# Nanobody designs against the UvrC GIY-YIG domain

The target is the GIY-YIG domain of UvrABC system protein C from *Prochlorococcus marinus*.

Target sequence: NDPGCYLMKDGEDRLLYVGKSKKLRNRVRSYFRSGNELSPRISLMVRQVADIELIVTDNESEALTLESNLIKSHQPYFNV

Starting nanobody, numbered sequentially along the chain: QVQLQESGGGLVQAGGSLRLSCAASGSDLDDYLFGWYRQAPGKQRELVAVIFLANTRYADSVKGRFTISRDNAKNTVYLQMDSLRPEDTAVYYCNAKFIENSALRYWGQGTQVTVSS

Predicted starting complex, target first:
């Protein structure tokens, strides 16, 4: 349960959303729990997810930098 | 470290139903995203359905006809296939992907589904 970034992908391997967390496992699981409280935009994203990729980093600072770089390079549809 | 065994395939007439089973063994199975994929002769393997915790997703071609489900007590993932069509004919594969390490991805050996007109 490490810090890093999570990448949400659809069934065509398109990157839907990138996020970061201190505890990747907990954060990713929270998106898929029954009875969760997700915004309408994030809920729409989650319903399209067919694959999840995690990239573990050494600390939160590296996770933040990685997240920023992934958003800049891929411009995922669901990142604001 | 995860092993997957599919069963339940066979020959069925169009309009019929089949239920596929994927028995999983291993540790930390709650942390795996499970999916069903299929591959028809001469075609690329394609996603059919996925399940992770309370969330499911289906390919458009099977939406409303197929249902993925999971029995945690039996560590078994199911694919209920209703209103089968000849174009559903394929080898169906179970897949498990560890959410904490994308390199840890496991496939079953596949089960043949043949839908005759």
């Amino acid at each position: 349960n490490d810090p890093g970034c999570y990448l949400m992908k659809d069934g065509e391997d398109r990157l839907l959303y990138v996020g970061k967390s201190k505890k990747l496992r907990n954060r990713v699981r929270s998106y898929f729990r029954s009875g969760n409280e997700l915004s309408p935009r994030i809920s729409l994203m989650v319903r399209q997810v067919a694959d999840i990729e995690l990239i573990v980093t050494d600390n939160e600072s590296e996770a933040l930098t990685l997240e920023s770089n992934l958003i800049k390079s891929h411009q995922p549809y669901f990142n604001v | 470290q995860v092993q997957l065994q599919e069963s339940g395939g066979g020959l069925v007439q169009a309009g019929g139903s089949l239920r596929l089973s994927c028995a999983a063994s291993g540790s930390d199975l709650d942390d795996y995203l499970f999916g069903w994929y299929r591959q028809a002769p001469g075609k690329q393997r394609e996603l059919v359905a996925v399940i992770f915790l309370a969330n499911t997703r289906y390919a458009d071609s099977v939406k409303g006809r197929f249902t993925i489900s999971r029995d945690n007590a039996k560590n078994t993932v199911y694919l209920q296939m209703d209103s089968l069509r000849p174009e559903d004919t394929a080898v169906y594969y179970c897949n498990a992907k560890f959410i904490e390490n994308s390199a840890l991805r496991y496939w079953g050996q596949g089960t043949q589904v043949t839908v005759s007109s």

All structures and binding changes here are computational predictions, and none has been confirmed by measurement.

## 1. Position 55

When alanine is introduced in place of Asn55 in CDR2, the predicted complex is much tighter than the starting one. Asn55 rests against target Phe32 and Val46, while alanine keeps only Phe32. Binder Asp30 gains a salt bridge to target Arg29, although binder Lys97 loses its bridge to target Asp51. A small nonpolar side chain probably settles more easily on this hydrophobic patch. This design becomes the reference.

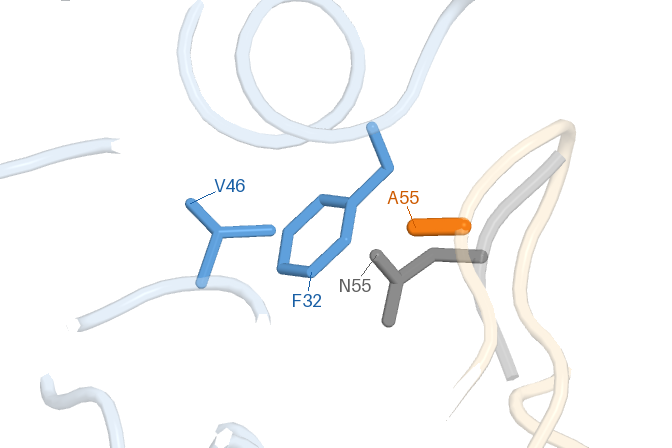
Alanine in place of Asn55 beside target Phe32 and Val46, with the old side chain gray, the new one orange and target residues blue. In every panel, a dashed line is a polar contact in that particular model; the description keeps to bonds found in a majority of the models.

## 2. Positions 30, 52 and 97

This design has asparagine in place of Asp30, proline in place of Phe52 and arginine in place of Lys97. All told, it is predicted to bind far more weakly than the reference. No reliable pose emerges. Losing the charge facing target Arg29, or the ring lying against target Phe32 and Ile52, could be responsible, but the effects cannot be separated.

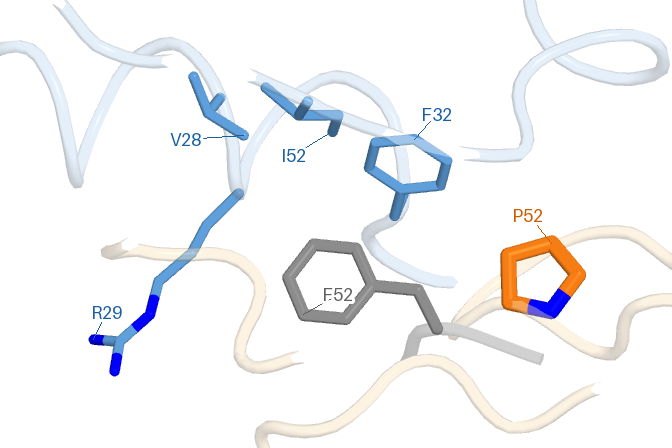
Proline in place of Phe52, with target Val28, Arg29, Phe32 and Ile52.

## 3. Position 103

The interface with glycine in place of Ala103 is predicted to be much poorer than the reference's. Neither residue at this CDR3 position touches the target consistently. Binder Asp30 loses its bonds to target Arg29, while binder Lys97 regains its bridge to target Asp51. Altered loop flexibility may matter, but the contacts give no direct explanation.

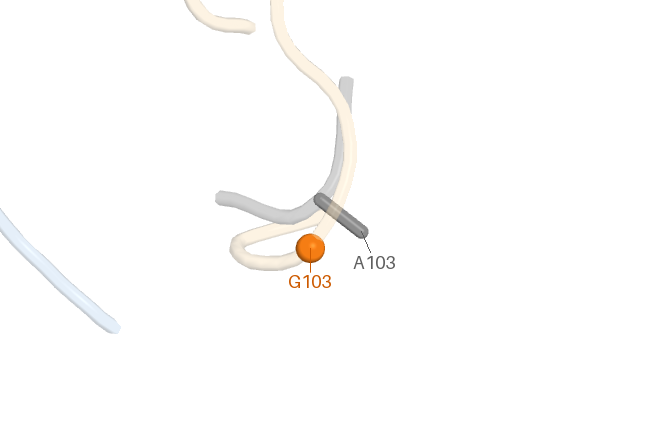
Glycine in place of Ala103, with no target residue close enough to draw.

## 4. Positions 98, 103 and 105

What aspartate in place of Phe98, glycine in place of Ala103 and tyrosine in place of Arg105 produce together is tighter predicted binding. Only position 105 steadily meets the target, exchanging a salt bridge to target Asp51 for a hydrogen bond and packing.

Elsewhere in CDR3, Ile99 now contacts target Ile52, Glu100 pairs with target Arg29, and Ser102 hydrogen-bonds to the backbone of target Leu54. The loop seems better seated, though no single substitution can take the credit. Gly103, unfavorable alone, is carried with the others into the new reference.

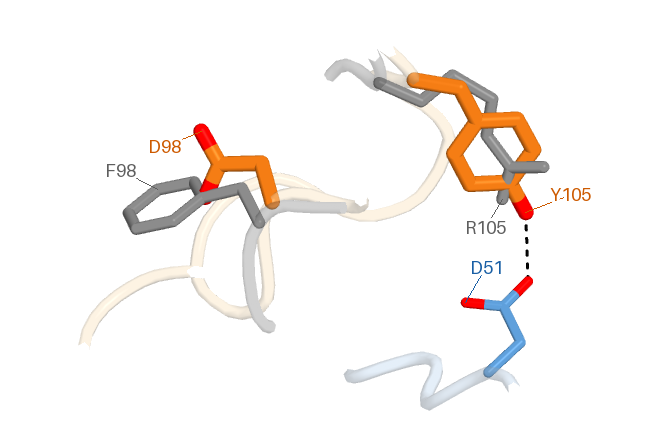
Tyrosine in place of Arg105 and aspartate in place of Phe98, with target Asp51.

## 5. Position 97

Judged against the reference, tyrosine in place of Lys97 greatly diminishes predicted binding. Lysine lies against target Asp51, whereas the variant has no dependable pose. A rigid, neutral ring may fit poorly where a flexible cation meets this acidic strand residue.

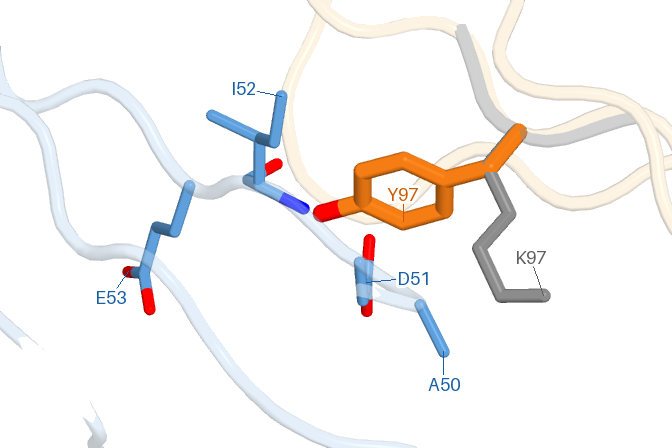
Tyrosine in place of Lys97, laid onto the earlier pose beside target Ala50, Asp51, Ile52 and Glu53.

## 6. Positions 33, 52 and 99

With methionine in place of Leu33, tryptophan in place of Phe52 and tyrosine in place of Ile99, the modelled interaction loses much of the reference's strength. The original side chains all converge on target Ile52, and the variant cannot be placed with confidence. Enlarging them together may overcrowd this hydrophobic center.

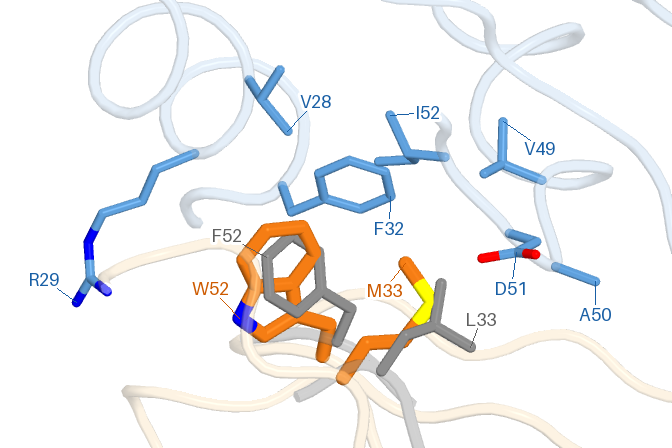
Methionine in place of Leu33 and tryptophan in place of Phe52, with target residues including Phe32, Ala50 and Ile52.

## 7. Position 102

When arginine is introduced in place of Ser102, the predicted complex is weaker. Arginine still lies against target Glu53 but forms no salt bridge, and serine's hydrogen bond to the backbone of target Leu54 disappears. A short hydroxyl side chain appears to suit this strand better than an opposite charge.

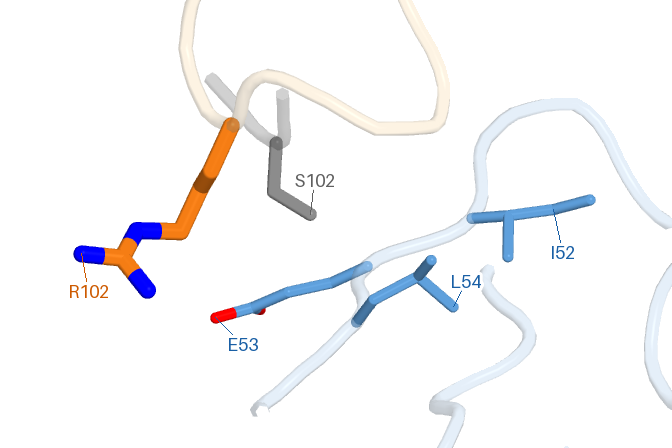
Arginine in place of Ser102, with target Ile52, Glu53 and Leu54.

## 8. Positions 99, 100 and 102

Here CDR3 has serine in place of Ile99, leucine in place of Glu100 and aspartate in place of Ser102. All told, the variant is expected to bind far more weakly. Ser99 only grazes target Ile52, and Leu100 lies against target Arg25 and Arg29 without pairing with their charges. Asp102 loses steady contact, possibly repelled by target Glu53. Any of these changes could contribute.

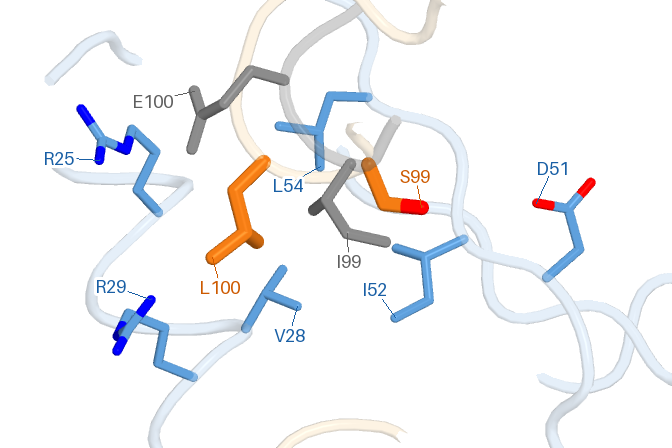
Leucine in place of Glu100 and serine in place of Ile99, with target residues including Arg25, Arg29 and Ile52.

## 9. Position 57

The interface with asparagine in place of Arg57 is predicted to be better than the reference's. This CDR2 position still rests on target Arg47 and Gln48 and hydrogen-bonds to the latter's backbone, and it now also bonds to the backbone of target Val49. The short amide probably matches these backbone groups well while removing a positive charge beside Arg47. This design becomes the reference.

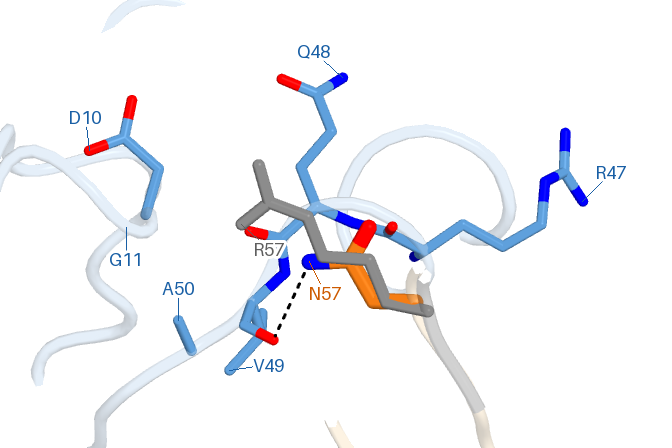
Asparagine in place of Arg57, with target residues including Arg47, Gln48 and Val49.

## 10. Positions 30, 31 and 52

What glutamate in place of Asp30, asparagine in place of Asp31 and leucine in place of Phe52 produce is much weaker predicted binding. Glu30 forms a salt bridge to target Arg29, but Asn31 trades the bridges to target Arg25 and Arg29 for a hydrogen bond and packing on Arg29. Leu52 keeps only target Phe32, and binder Leu33 loses target Ala50 and Ile52. Both charge pairing and hydrophobic packing seem to suffer.

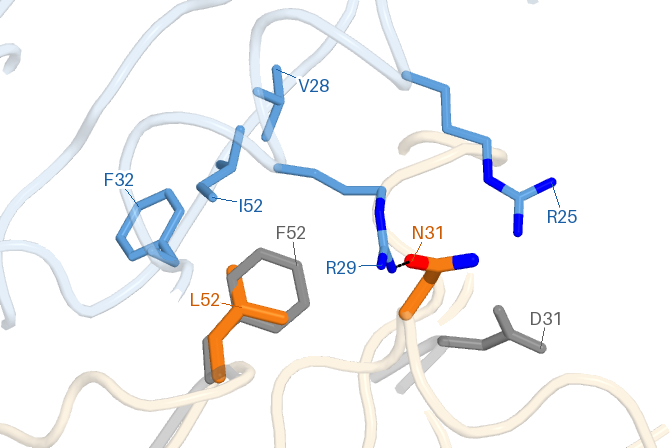
Leucine in place of Phe52 and asparagine in place of Asp31, with target residues including Arg25, Arg29, Phe32 and Ile52.

## 11. Positions 57, 99 and 102

Judged against the reference, histidine in place of Asn57, glutamate in place of Ile99 and glycine in place of Ser102 sharply diminish predicted binding. No convincing pose is found. Putting a charge against target Ile52 is one plausible cause; disturbing the hydrogen bonds from binder Asn57 and Ser102 to the target backbone is another.

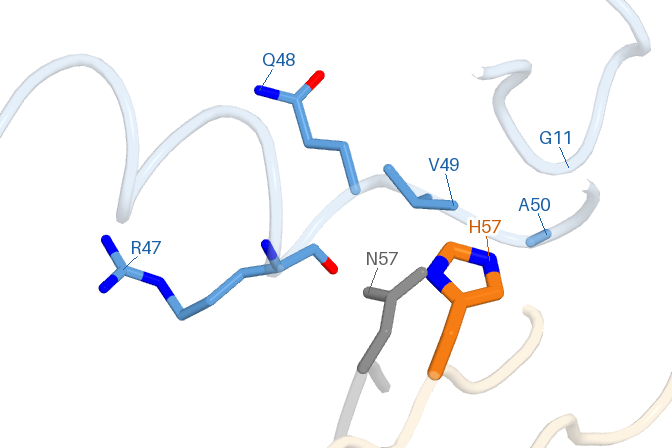
Histidine in place of Asn57, with target residues including Arg47, Gln48 and Val49.

## 12. Position 33

With asparagine in place of Leu33 in CDR1, the modelled interaction loses considerable strength against the reference. Leucine covers target Ala50 and Ile52, while asparagine hydrogen-bonds to target Asp51 and the Ile52 backbone. The binder shifts, and its Asp31 loses the salt bridges to target Arg25 and Arg29. Leucine's nonpolar fit likely holds the pose in a way the new hydrogen bonds cannot.

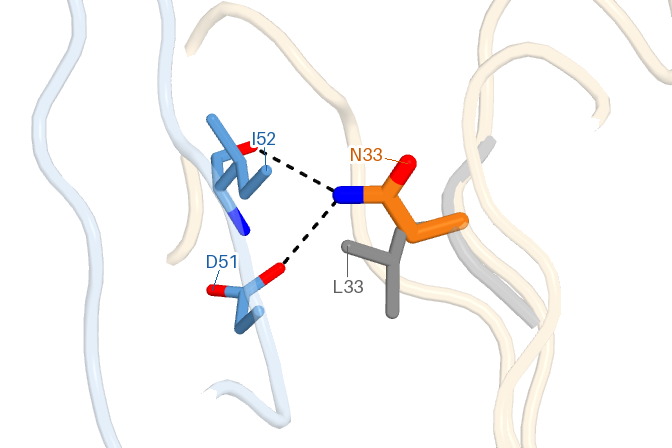
Asparagine in place of Leu33 beside target Asp51 and Ile52, with the old binder laid onto the new pose.

## 13. Positions 100, 102 and 105

When aspartate in place of Glu100, glutamate in place of Ser102 and serine in place of Tyr105 are introduced, the predicted complex is weaker. Asp100 preserves the salt bridges to target Arg25 and Arg29, though binder Asp31 loses its bridge to Arg29. Glu102 and Ser105 make no steady contact, so the cost may lie mainly in releasing target Asp51, Glu53 and Leu54.

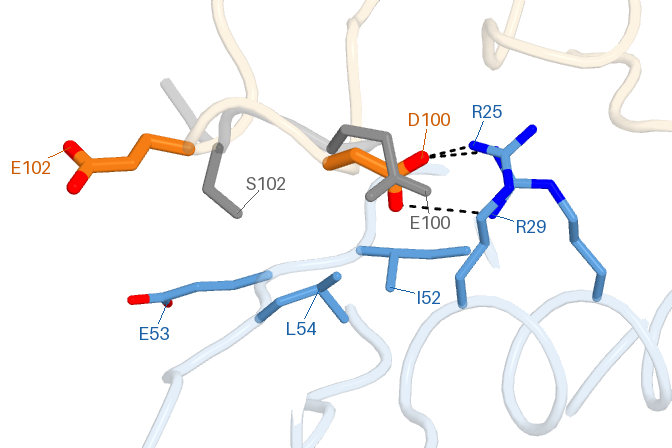
Aspartate in place of Glu100 and glutamate in place of Ser102, with target residues including Arg25, Arg29, Glu53 and Leu54.

## 14. Positions 31, 33 and 56

This design has leucine in place of Asp31, lysine in place of Leu33 and isoleucine in place of Thr56. All told, it is predicted to bind far more weakly. Leu31 merely rests on target Arg25 and Arg29, Lys33 leaves target Ala50 and Ile52 to pair with Asp51, and Ile56 makes no lasting contact. The pose shifts, as it does with Asn33. New bridges from binder Asp28 and Asp30 to target Arg29 apparently do not compensate.

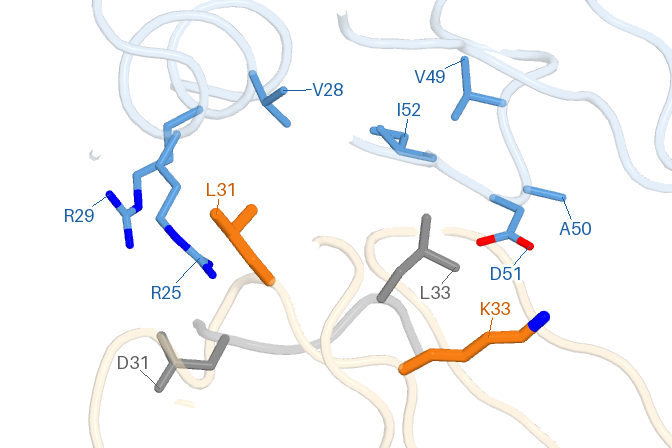
Leucine in place of Asp31 and lysine in place of Leu33, with target residues including Arg25, Arg29, Asp51 and Ile52.

## 15. Position 31

The interface with tryptophan in place of Asp31 is predicted to be poorer than the reference's. The ring spreads over target Arg25, Val28 and Arg29 but gives up aspartate's salt bridges. Binder Asp30, Phe52 and Glu100 also lose contacts with Arg29. This basic helix seems to favor a carboxylate over extra bulk, consistent with the designs containing Asn31 and Leu31.

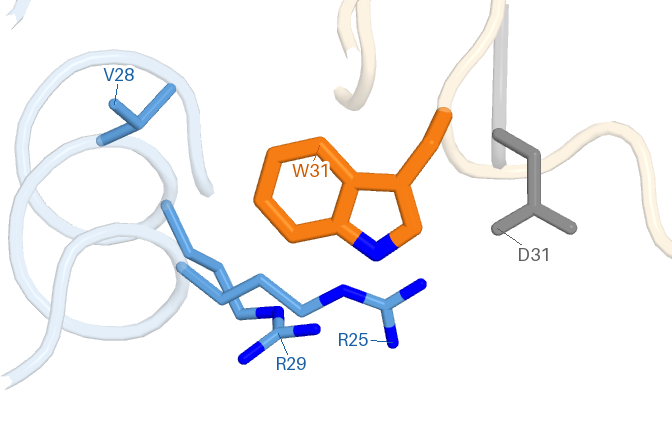
Tryptophan in place of Asp31, with target Arg25, Val28 and Arg29.

## 16. Positions 52, 55 and 102

What tyrosine in place of Phe52, phenylalanine in place of Ala55 and glycine in place of Ser102 produce is weaker predicted binding. Tyr52 keeps target Phe32 and Ile52 but loses Arg29. Phe55 reaches target Asn36 and Val46 but lacks alanine's backbone hydrogen bond to target Phe32, and Gly102 loses steady contact. The added packing probably fails to offset these losses.

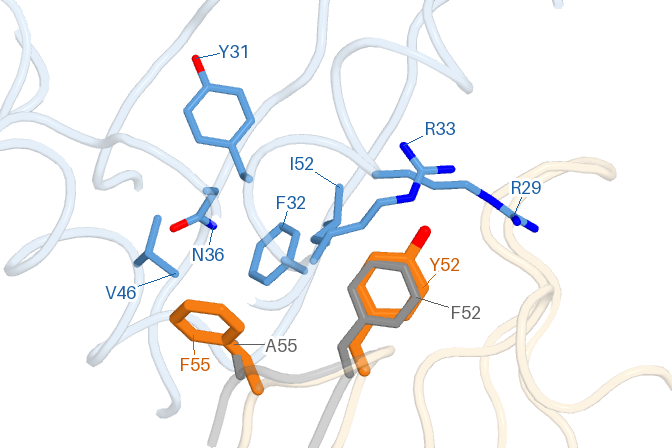
Tyrosine in place of Phe52 and phenylalanine in place of Ala55, with target residues including Arg29, Phe32, Val46 and Ile52.

## The final design

Design 9 is the best overall, with a confidently modelled interface and far stronger predicted binding than the start. It carries Ala55, Asn57, Asp98, Gly103 and Tyr105.

Final sequence: QVQLQESGGGLVQAGGSLRLSCAASGSDLDDYLFGWYRQAPGKQRELVAVIFLAATNYADSVKGRFTISRDNAKNTVYLQMDSLRPEDTAVYYCNAKDIENSGLYYWGQGTQVTVSS

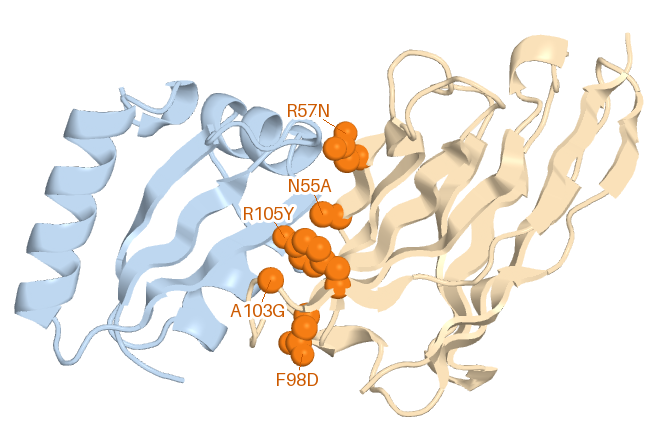
The final complex, with the target pale blue, the binder pale orange and the side chains that differ from the start as orange spheres.

## What the predictions favor

Against target Arg25 and Arg29, the predictions favor acidic side chains at binder positions 31 and 100. The hydrophobic surface of target Phe32, Ala50 and Ile52 suits binder Leu33, Phe52 and Ile99, with a small alanine at 55. Exposed target backbone suits short polar residues: binder Asn57 at Gln48 and Val49, and binder Ser102 at Leu54. Binder Lys97 and Tyr105 cover target Asp51.

Single substitutions argue against asparagine at binder position 33, bulky rings at 31 or 97, and arginine at 102. Gly103 is supported only alongside Asp98 and Tyr105. The preferences at 52, 99, 100 and 105 are less certain because they come from combined substitutions. Above all, the predictions discourage trading hydrophobic packing for polar bonds at the center, or salt bridges for packing along the basic helix.